Student: What is the target, and where does the binder sit?

Tutor: It is the mRNA interferase HigB from Deinococcus, possibly just one domain. An 89-residue minibinder lays two helices across a site made of strands, helices and loops. All structures here, and all verdicts on binding, are computed rather than measured.

Student: The target sequence is: MNVIAFKTLQAFAAECPDAEASLAAWYKHVRAAEYRSFADVKADFGSADWVEGFIVFNIGGNKYRLIVSPNFTYKTFFVKHILTHRQYDNWEP

The starting binder is: SEEALKAAIKRLAPMLREQLSNIKRFFRMIIKIDGPLAALEEVESSLNELIEIAEEYKDDKAVAYLLRQGKKTKAKVQKVIAEARKRLQ

Backbone model:
Amino acid sequence: MNVIAFKTLQAFAAECPDAEASLAAWYKHVRAAEYRSFADVKADFGSADWVEGFIVFNIGGNKYRLIVSPNFTYKTFFVKHILTHRQYDNWEP
Amino acid sequence: SEEALKAAIKRLAPMLREQLSNIKRFFRMIIKIDGPLAALEEVESSLNELIEIAEEYKDDKAVAYLLRQGKKTKAKVQKVIAEARKRLQ
Repeated sequence: MNVIAFKTLQAFAAECPDAEASLAAWYKHVRAAEYRSFADVKADFGSADWVEGFIVFNIGGNKYRLIVSPNFTYKTFFVKHILTHRQYDNWEP
Repeated sequence: SEEALKAAIKRLAPMLREQLSNIKRFFRMIIKIDGPLAALEEVESSLNELIEIAEEYKDDKAVAYLLRQGKKTKAKVQKVIAEARKRLQ
């Protein structure tokens, strides 16, 4: 999948540097994969959730939630947010 | 810390290069399948975000180069958006 995440990754690296390795691994894995639907994503990432048109990934164990807007037609994921577990509890789609 | 900031700036140019490449790939996919105006507007929005950050750090030579490339890409995208809007009339 093509991944567009510049602003979110820059802001996150400044605030949560301990997540950088997990984000890089996620990025590398997803770039090498082809997903046709959320079902393909769920098969690859068992903890991933579908929430009101977003895919929510667990990153760094349970420390962070990666909020992604998928466009499967264009094989592109847009990283919208990288949230702590507490920030995710307050997140409104 | 100043050291953390310097390290972040040093990584910025490779990150900008990668993201500009990904935005161009998205744009090419839209063109290939004659995709909708809304998809082209997402390309422009992504470029604006990249340009905004690159402007902040343009004292770095690599970032300044990528800023110029981002603006050139934006001009091409805006031309395609204008053509697409014209077809909707």

Each candidate makes replacements in the best binder so far, the template. Take methionine 29 to arginine with leucine 50 to phenylalanine. Met29, in helix 1, rests on the target's Tyr74 and Lys75; Leu50, in helix 2, grazes its Phe6. Does binding go down?

Tutor: No, predicted binding goes up, and this becomes the template. Arg29 stays on Tyr74 and hydrogen-bonds to the backbone of Tyr74 and Lys75, while Phe50 settles against Phe6. Either the new bonds or the fuller packing could be responsible.

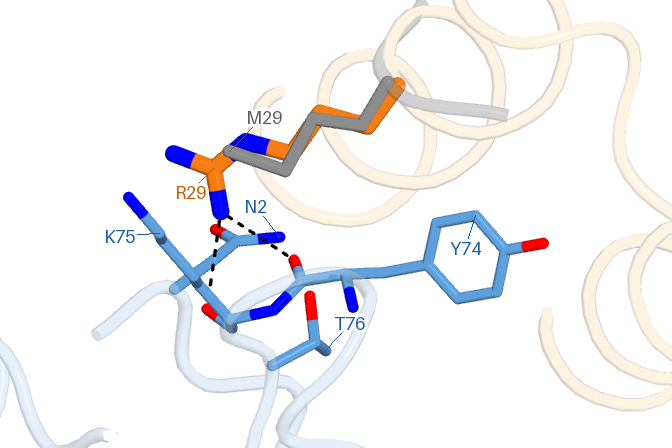
Methionine 29 to arginine near target Tyr74 and Lys75, with the old side chain gray, the new orange and the target blue. Here and below, any dashes link polar atoms that lie close in one sampled model; only those that persist from model to model count as bonds in the text.

Student: How does alanine 8 to arginine affect the favourability of binding? Ala8, in helix 1, has no steady target contact.

Tutor: It is predicted to be about the same, so the template stays. Arg8 reaches the target's Phe12 and Ala13, bonds to the latter's backbone and forms a salt bridge with target Glu15. Immobilising a flexible side chain may cancel the gain.

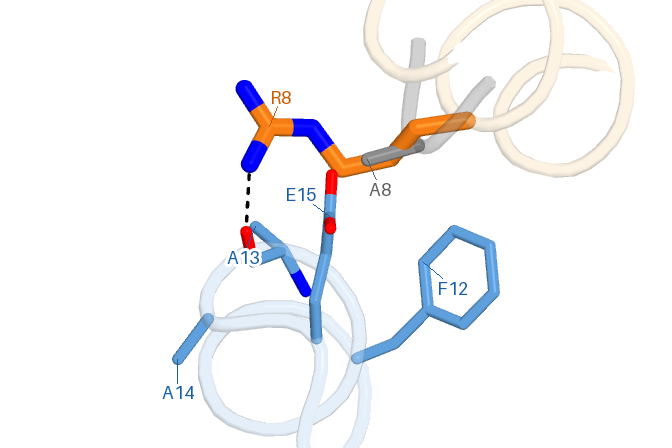
Alanine 8 to arginine, with target Phe12, Ala13 and Glu15.

Student: Is asparagine 22 to tyrosine with isoleucine 53 to tryptophan worth keeping? Asn22, in helix 1, hydrogen-bonds to the target's Asn2, Tyr27 and Val3 backbone; Ile53, in helix 2, touches its Phe6.

Tutor: No, predicted binding declines sharply, and no reliable pose emerges. Either bulky ring might crowd the interface.

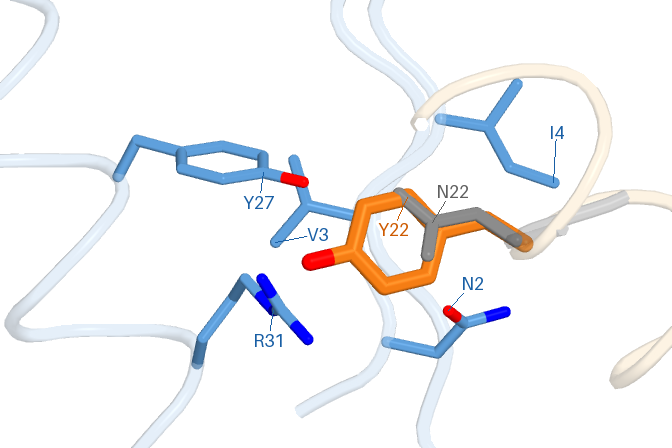
Asparagine 22 to tyrosine, laid onto the template's pose, with target Asn2, Val3 and Tyr27.

Student: Gln19, in helix 1, lies against the target's Ile4, Ala5 and Phe6, bonding to the Ala5 backbone. Does glutamine 19 to glutamate lower binding?

Tutor: Yes, predicted binding goes down. Glu19 bonds to the backbone of both Ala5 and Phe6, but packing on Phe6 shifts from the binder's Ile23, Glu49 and Phe50 to its Leu12, Met15 and Leu16. Burying a charge probably costs more than the extra bond repays.

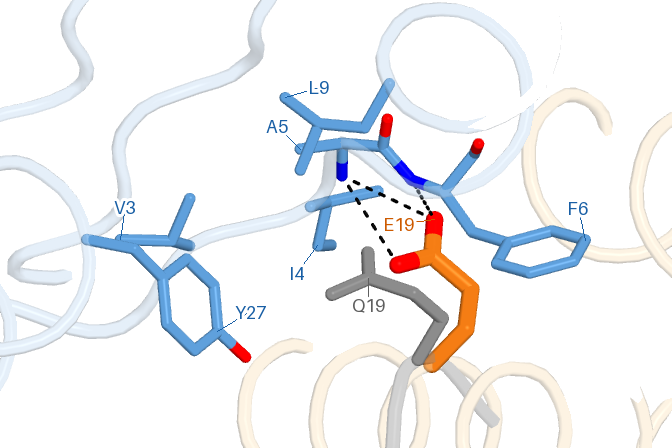
Glutamine 19 to glutamate, with target Ile4, Ala5 and Phe6.

Student: How does leucine 16 to serine affect favourability? This helix 1 leucine only brushes the target's Leu9.

Tutor: Computed favourability drops steeply, and the binder cannot be placed with confidence. So slight a contact doesn't explain that; perhaps leucine supports the binder's own fold.

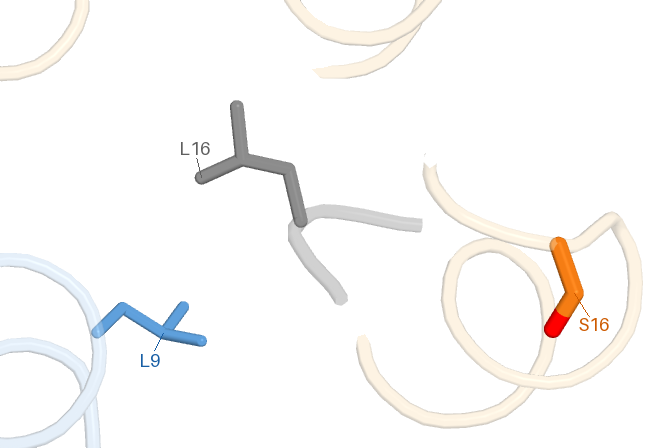
Leucine 16 to serine, laid onto the template's pose, with target Leu9.

Student: Would asparagine 22 to isoleucine be worth adopting, given the asparagine's bonds to target Asn2, Val3 and Tyr27?

Tutor: No, modelled binding is far worse, with no dependable pose. Isoleucine's side chain cannot hydrogen-bond, which suggests this spot needs a small polar group.

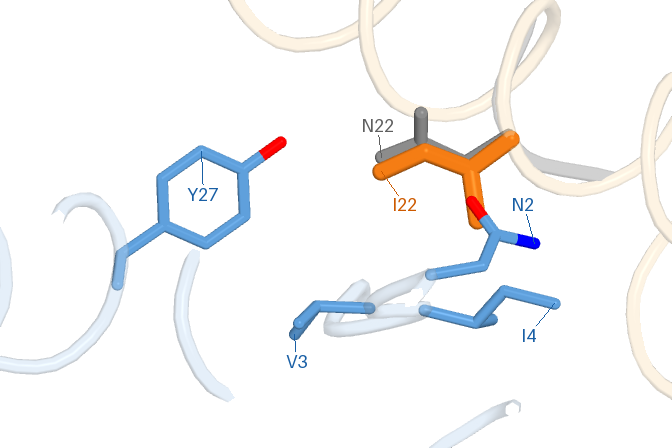
Asparagine 22 to isoleucine, laid onto the template's pose, with target Asn2, Val3 and Tyr27.

Student: Does binding fall with isoleucine 23 to methionine plus glutamate 42 to glutamine? Ile23, in helix 1, meets the target's Ile4 and Phe6; Glu42, in helix 2, meets its Phe78.

Tutor: Yes, it is predicted to fall a long way, leaving the pose uncertain. Both replacements look mild, but the branched shape or the negative charge may matter.

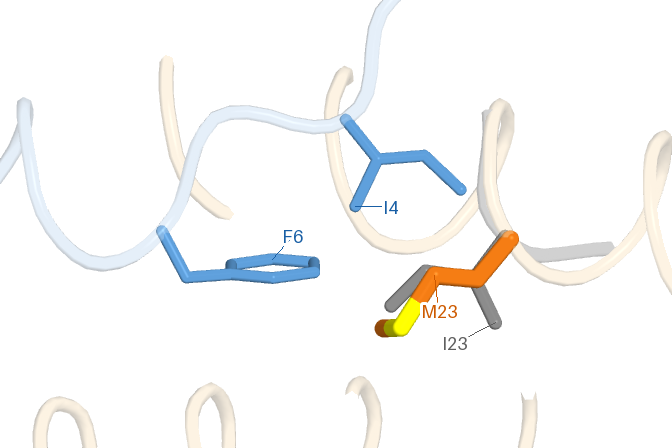
Isoleucine 23 to methionine, with target Ile4 and Phe6.

Student: What does glutamine 19 to isoleucine do to favourability? That glutamine bonds to the target's Ala5 backbone.

Tutor: It goes far down in the prediction, and no trustworthy complex forms. Together with the glutamate result, this suggests the target's backbone prefers a neutral hydrogen-bonding partner.

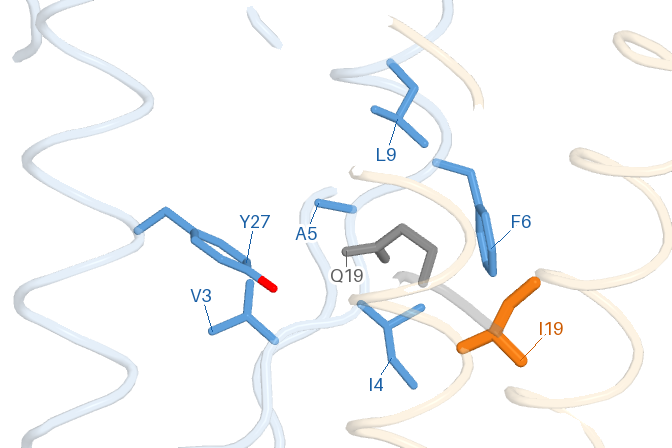
Glutamine 19 to isoleucine, laid onto the template's pose, with target Ile4, Ala5 and Phe6.

Student: Is glutamate 18 to leucine with glycine 35 to leucine worth keeping? Glu18, in helix 1, hydrogen-bonds to the target's Tyr27 and pairs with its Arg31; Gly35, in the loop, grazes its Tyr74.

Tutor: No, expected binding declines greatly, without a convincing pose. Leucine cannot make glutamate's polar contacts, and it might also strain a turn suited to glycine.

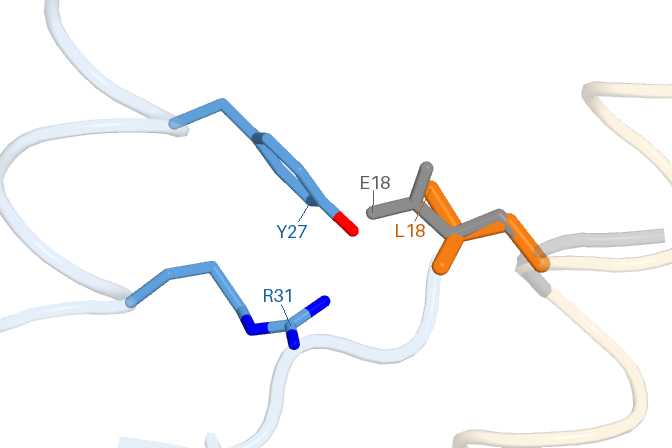
Glutamate 18 to leucine, with target Tyr27 and Arg31.

Student: Does binding drop after glutamine 19 to glycine and isoleucine 33 to alanine? Gln19 holds the target's Ala5 backbone, and Ile33, ending helix 1, leans on its Tyr74.

Tutor: Yes, predicted binding drops heavily, and placement is unreliable. Both replacements remove contact surface, and glycine tends to loosen helices, but their shares cannot be separated.

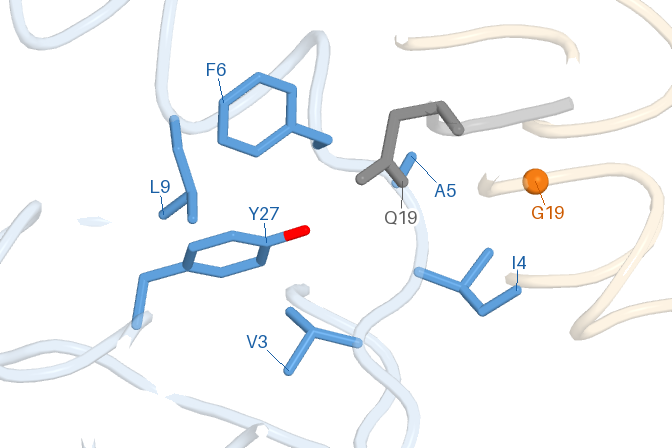
Glutamine 19 to glycine, with target Ile4, Ala5 and Phe6.

Student: How does favourability respond to arginine 25 to tyrosine with isoleucine 30 to serine? In helix 1, Arg25 hydrogen-bonds to the target's Asn2 near its like-charged Arg31, and Ile30 touches its Tyr74.

Tutor: It is computed to go down. Tyr25 touches Asn2 without the bond, and Ser30 still meets Tyr74. The binder's Glu42 gains a salt bridge to target Lys80, but its Arg29 loses both backbone bonds. The lost bonds may outweigh the improved charge balance.

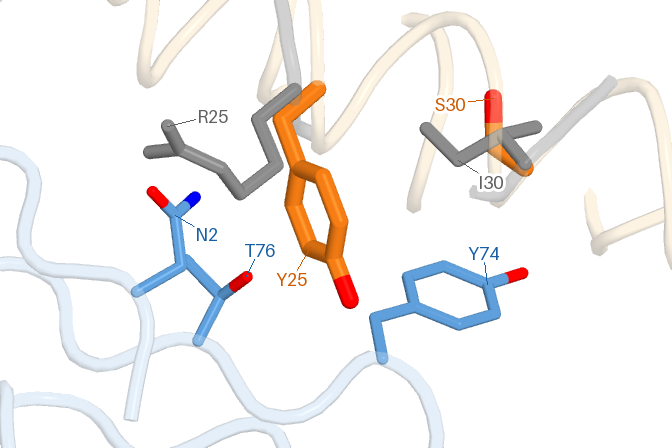
Arginine 25 to tyrosine and isoleucine 30 to serine, with target Asn2 and Tyr74.

Student: Would you keep isoleucine 30 to phenylalanine with phenylalanine 50 to glutamine? The old residues contact target Tyr74 and Phe6, respectively.

Tutor: No, predicted binding declines. Both contacts persist, but the binder's Ile33 leaves Tyr74, its Arg29 loses one backbone bond, and Phe6 trades binder Ile23 for Leu12, Met15 and Leu16. Either replacement could be shifting the helices.

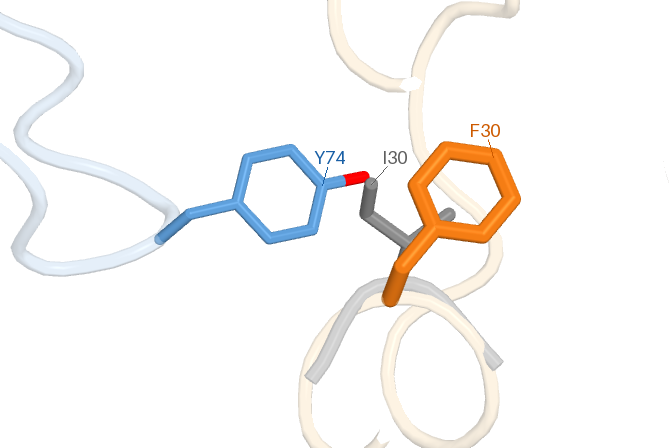
Isoleucine 30 to phenylalanine, with target Tyr74.

Student: In helix 2, Glu42 lies on the target's Phe78 and Glu49 on its Phe6. Does binding go down with glutamate 42 to phenylalanine and glutamate 49 to valine?

Tutor: Yes, modelled binding goes far down, with no credible pose. The ring may be too large, or valine may weaken the helix; the contacts don't settle it.

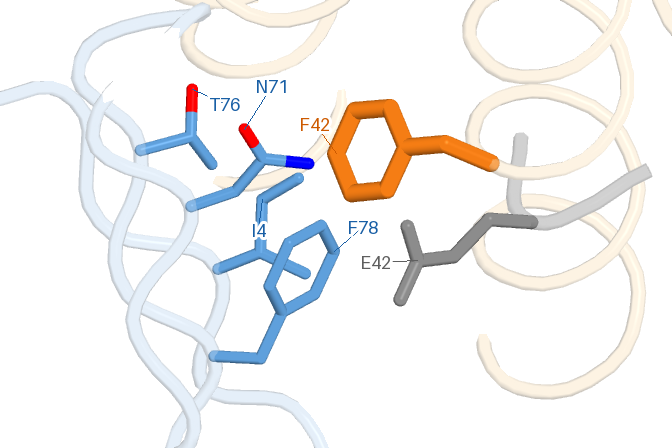
Glutamate 42 to phenylalanine, laid onto the template's pose, with target Thr76 and Phe78.

Student: How is favourability affected by phenylalanine 26 to isoleucine with glutamate 42 to valine? Phe26, in helix 1, sits among the target's Ile4, Tyr74, Thr76 and Phe78, and Glu42 also touches Phe78.

Tutor: Predicted favourability falls. Ile26 keeps only Thr76 and Phe78, while Val42 stays on Phe78. The binder's Ile23 and Ala39 lose their packing too. New contacts from its Ile33 and Asp34 to target Thr73 and Tyr74 apparently don't compensate.

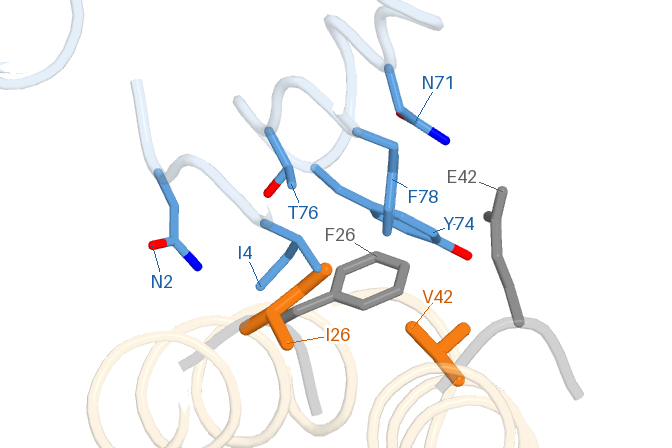
Phenylalanine 26 to isoleucine and glutamate 42 to valine, with target Ile4, Tyr74, Thr76 and Phe78.

Student: Is isoleucine 53 to phenylalanine worth adopting? Ile53 rests on the target's Phe6.

Tutor: Yes, predicted binding improves, and this candidate becomes the template. Phe53 lies against the target's Leu9 and Gln10 instead, probably covering that helix better. Since a ring fits here, the earlier tryptophan candidate may have suffered mainly from losing the binder's Asn22.

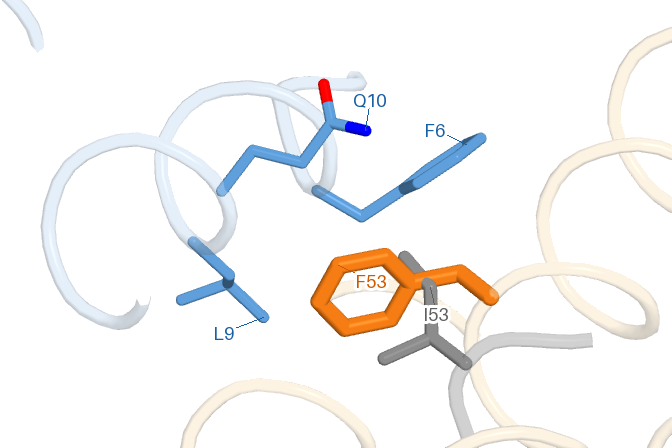
Isoleucine 53 to phenylalanine, with target Phe6, Leu9 and Gln10.

Student: Met15, in helix 1, nestles against the target's Leu9 and Phe12. Does methionine 15 to arginine reduce binding?

Tutor: Yes, it is predicted to. Arg15 keeps Leu9 and forms a salt bridge with target Glu20, but leaves Phe12, and the binder's Leu12 comes off Leu9. This greasy patch seems to prefer a nonpolar partner.

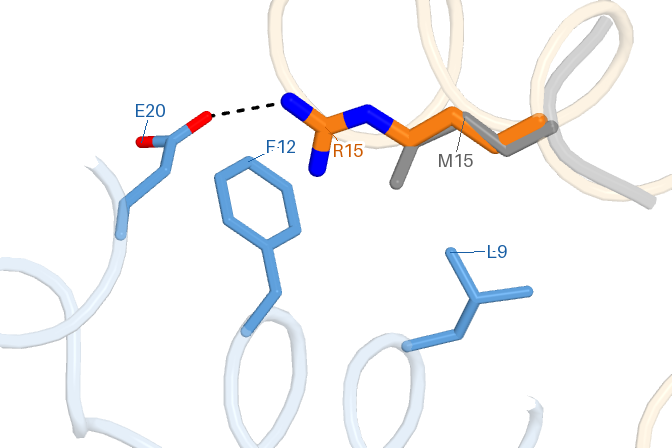
Methionine 15 to arginine, with target Leu9, Phe12 and Glu20.

Student: What happens to favourability with arginine 29 to glutamate? Arg29 bonds to the target's backbone at Tyr74 and Lys75.

Tutor: Computed favourability goes down. Glu29 still touches Tyr74, but both bonds vanish, as does the one from binder Arg25 to target Asn2. A likely reason is that glutamate cannot donate hydrogen bonds to backbone carbonyls.

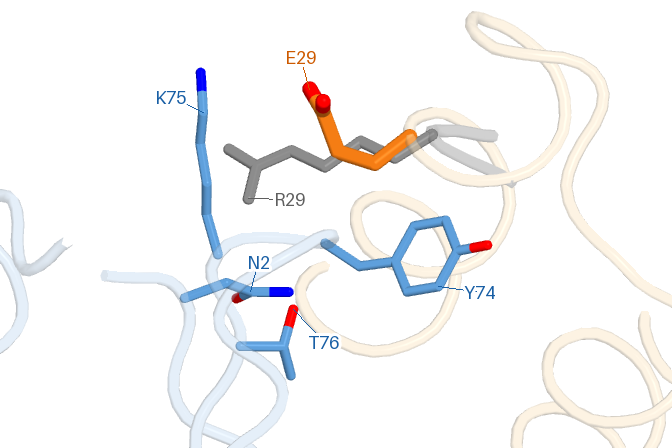
Arginine 29 to glutamate, with target Tyr74 and Lys75.

Student: Would arginine 11 to aspartate be worth keeping? Arg11, in helix 1, forms a salt bridge with the target's Glu20.

Tutor: No, predicted binding declines severely, and the pose is unresolved. Aspartate presumably turns attraction into repulsion.

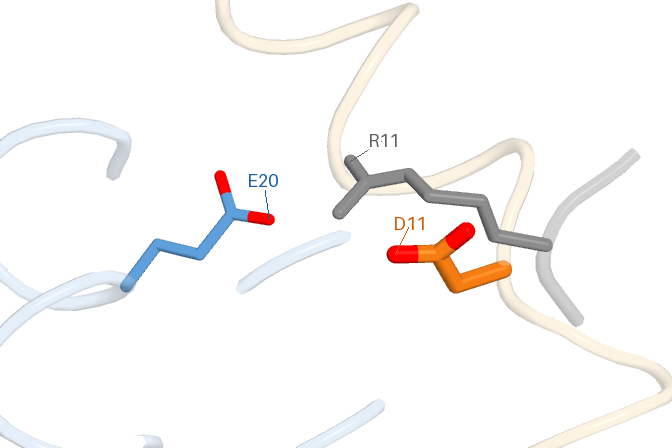
Arginine 11 to aspartate, laid onto the template's pose, with target Glu20.

Student: Does binding go down after phenylalanine 26 to leucine with proline 36 to aspartate? Phe26 contacts the target's Ile4, Tyr74, Thr76 and Phe78; Pro36, in the loop, skims Tyr74.

Tutor: No, predicted binding goes up, giving a new template. Leu26 gives up Ile4 but, unlike isoleucine, retains Tyr74 along with Thr76 and Phe78. Asp36 still only skims Tyr74. Elsewhere, the binder's Asn22 gains a bond to target Arg31, and its Gln19 takes over target Leu9 from Leu12 and Leu16 while losing a bond to the target's Phe6 backbone. Either replacement might let the helix seat better.

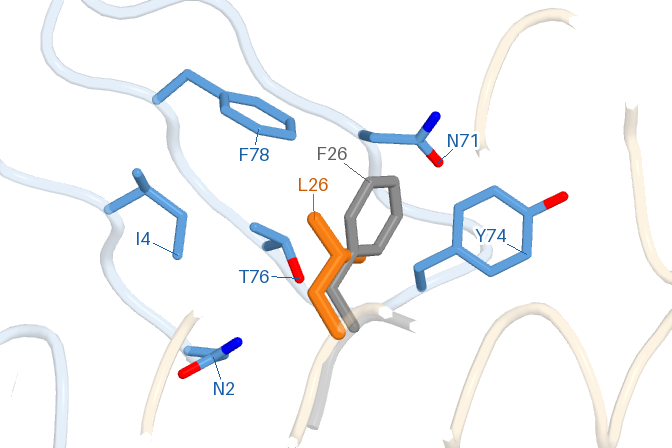
Phenylalanine 26 to leucine, with target Ile4, Tyr74, Thr76 and Phe78.

Student: Which design is best overall?

Tutor: This template, which is predicted to bind far better than the start. It carries Leu26, Arg29, Asp36, Phe50 and Phe53, and reads: SEEALKAAIKRLAPMLREQLSNIKRLFRRIIKIDGDLAALEEVESSLNEFIEFAEEYKDDKAVAYLLRQGKKTKAKVQKVIAEARKRLQ

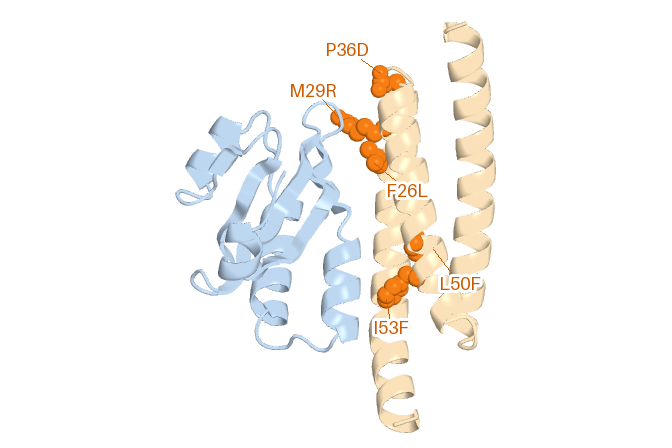
The final complex, with the target pale blue, the binder pale orange and side chains that differ from the start as orange spheres.

Student: What does this target want from a binder?

Tutor: The predictions favour a polar centre, with neutral amides at binder positions 19 and 22 bonding to the target's backbone at Ala5 and Val3. Alongside, the binder's Glu18 meets target Tyr27, and its Arg11 offers target Glu20 a positive charge.

Around that, they favour nonpolar packing: the binder's Met15 on target Leu9, Ile23 on Ile4, Phe50 on Phe6 and Phe53 on the helix at Gln10, with the binder's Leu26, Ile30 and Ile33 around target Tyr74. Arginine beats glutamate at position 29, although its backbone bonds are not evident in the final model.

They disfavour replacing either amide, putting charge at 15, reversing it at 11, or swapping Leu16 for a small polar residue. An added salt bridge alone is no reason to expect tighter binding.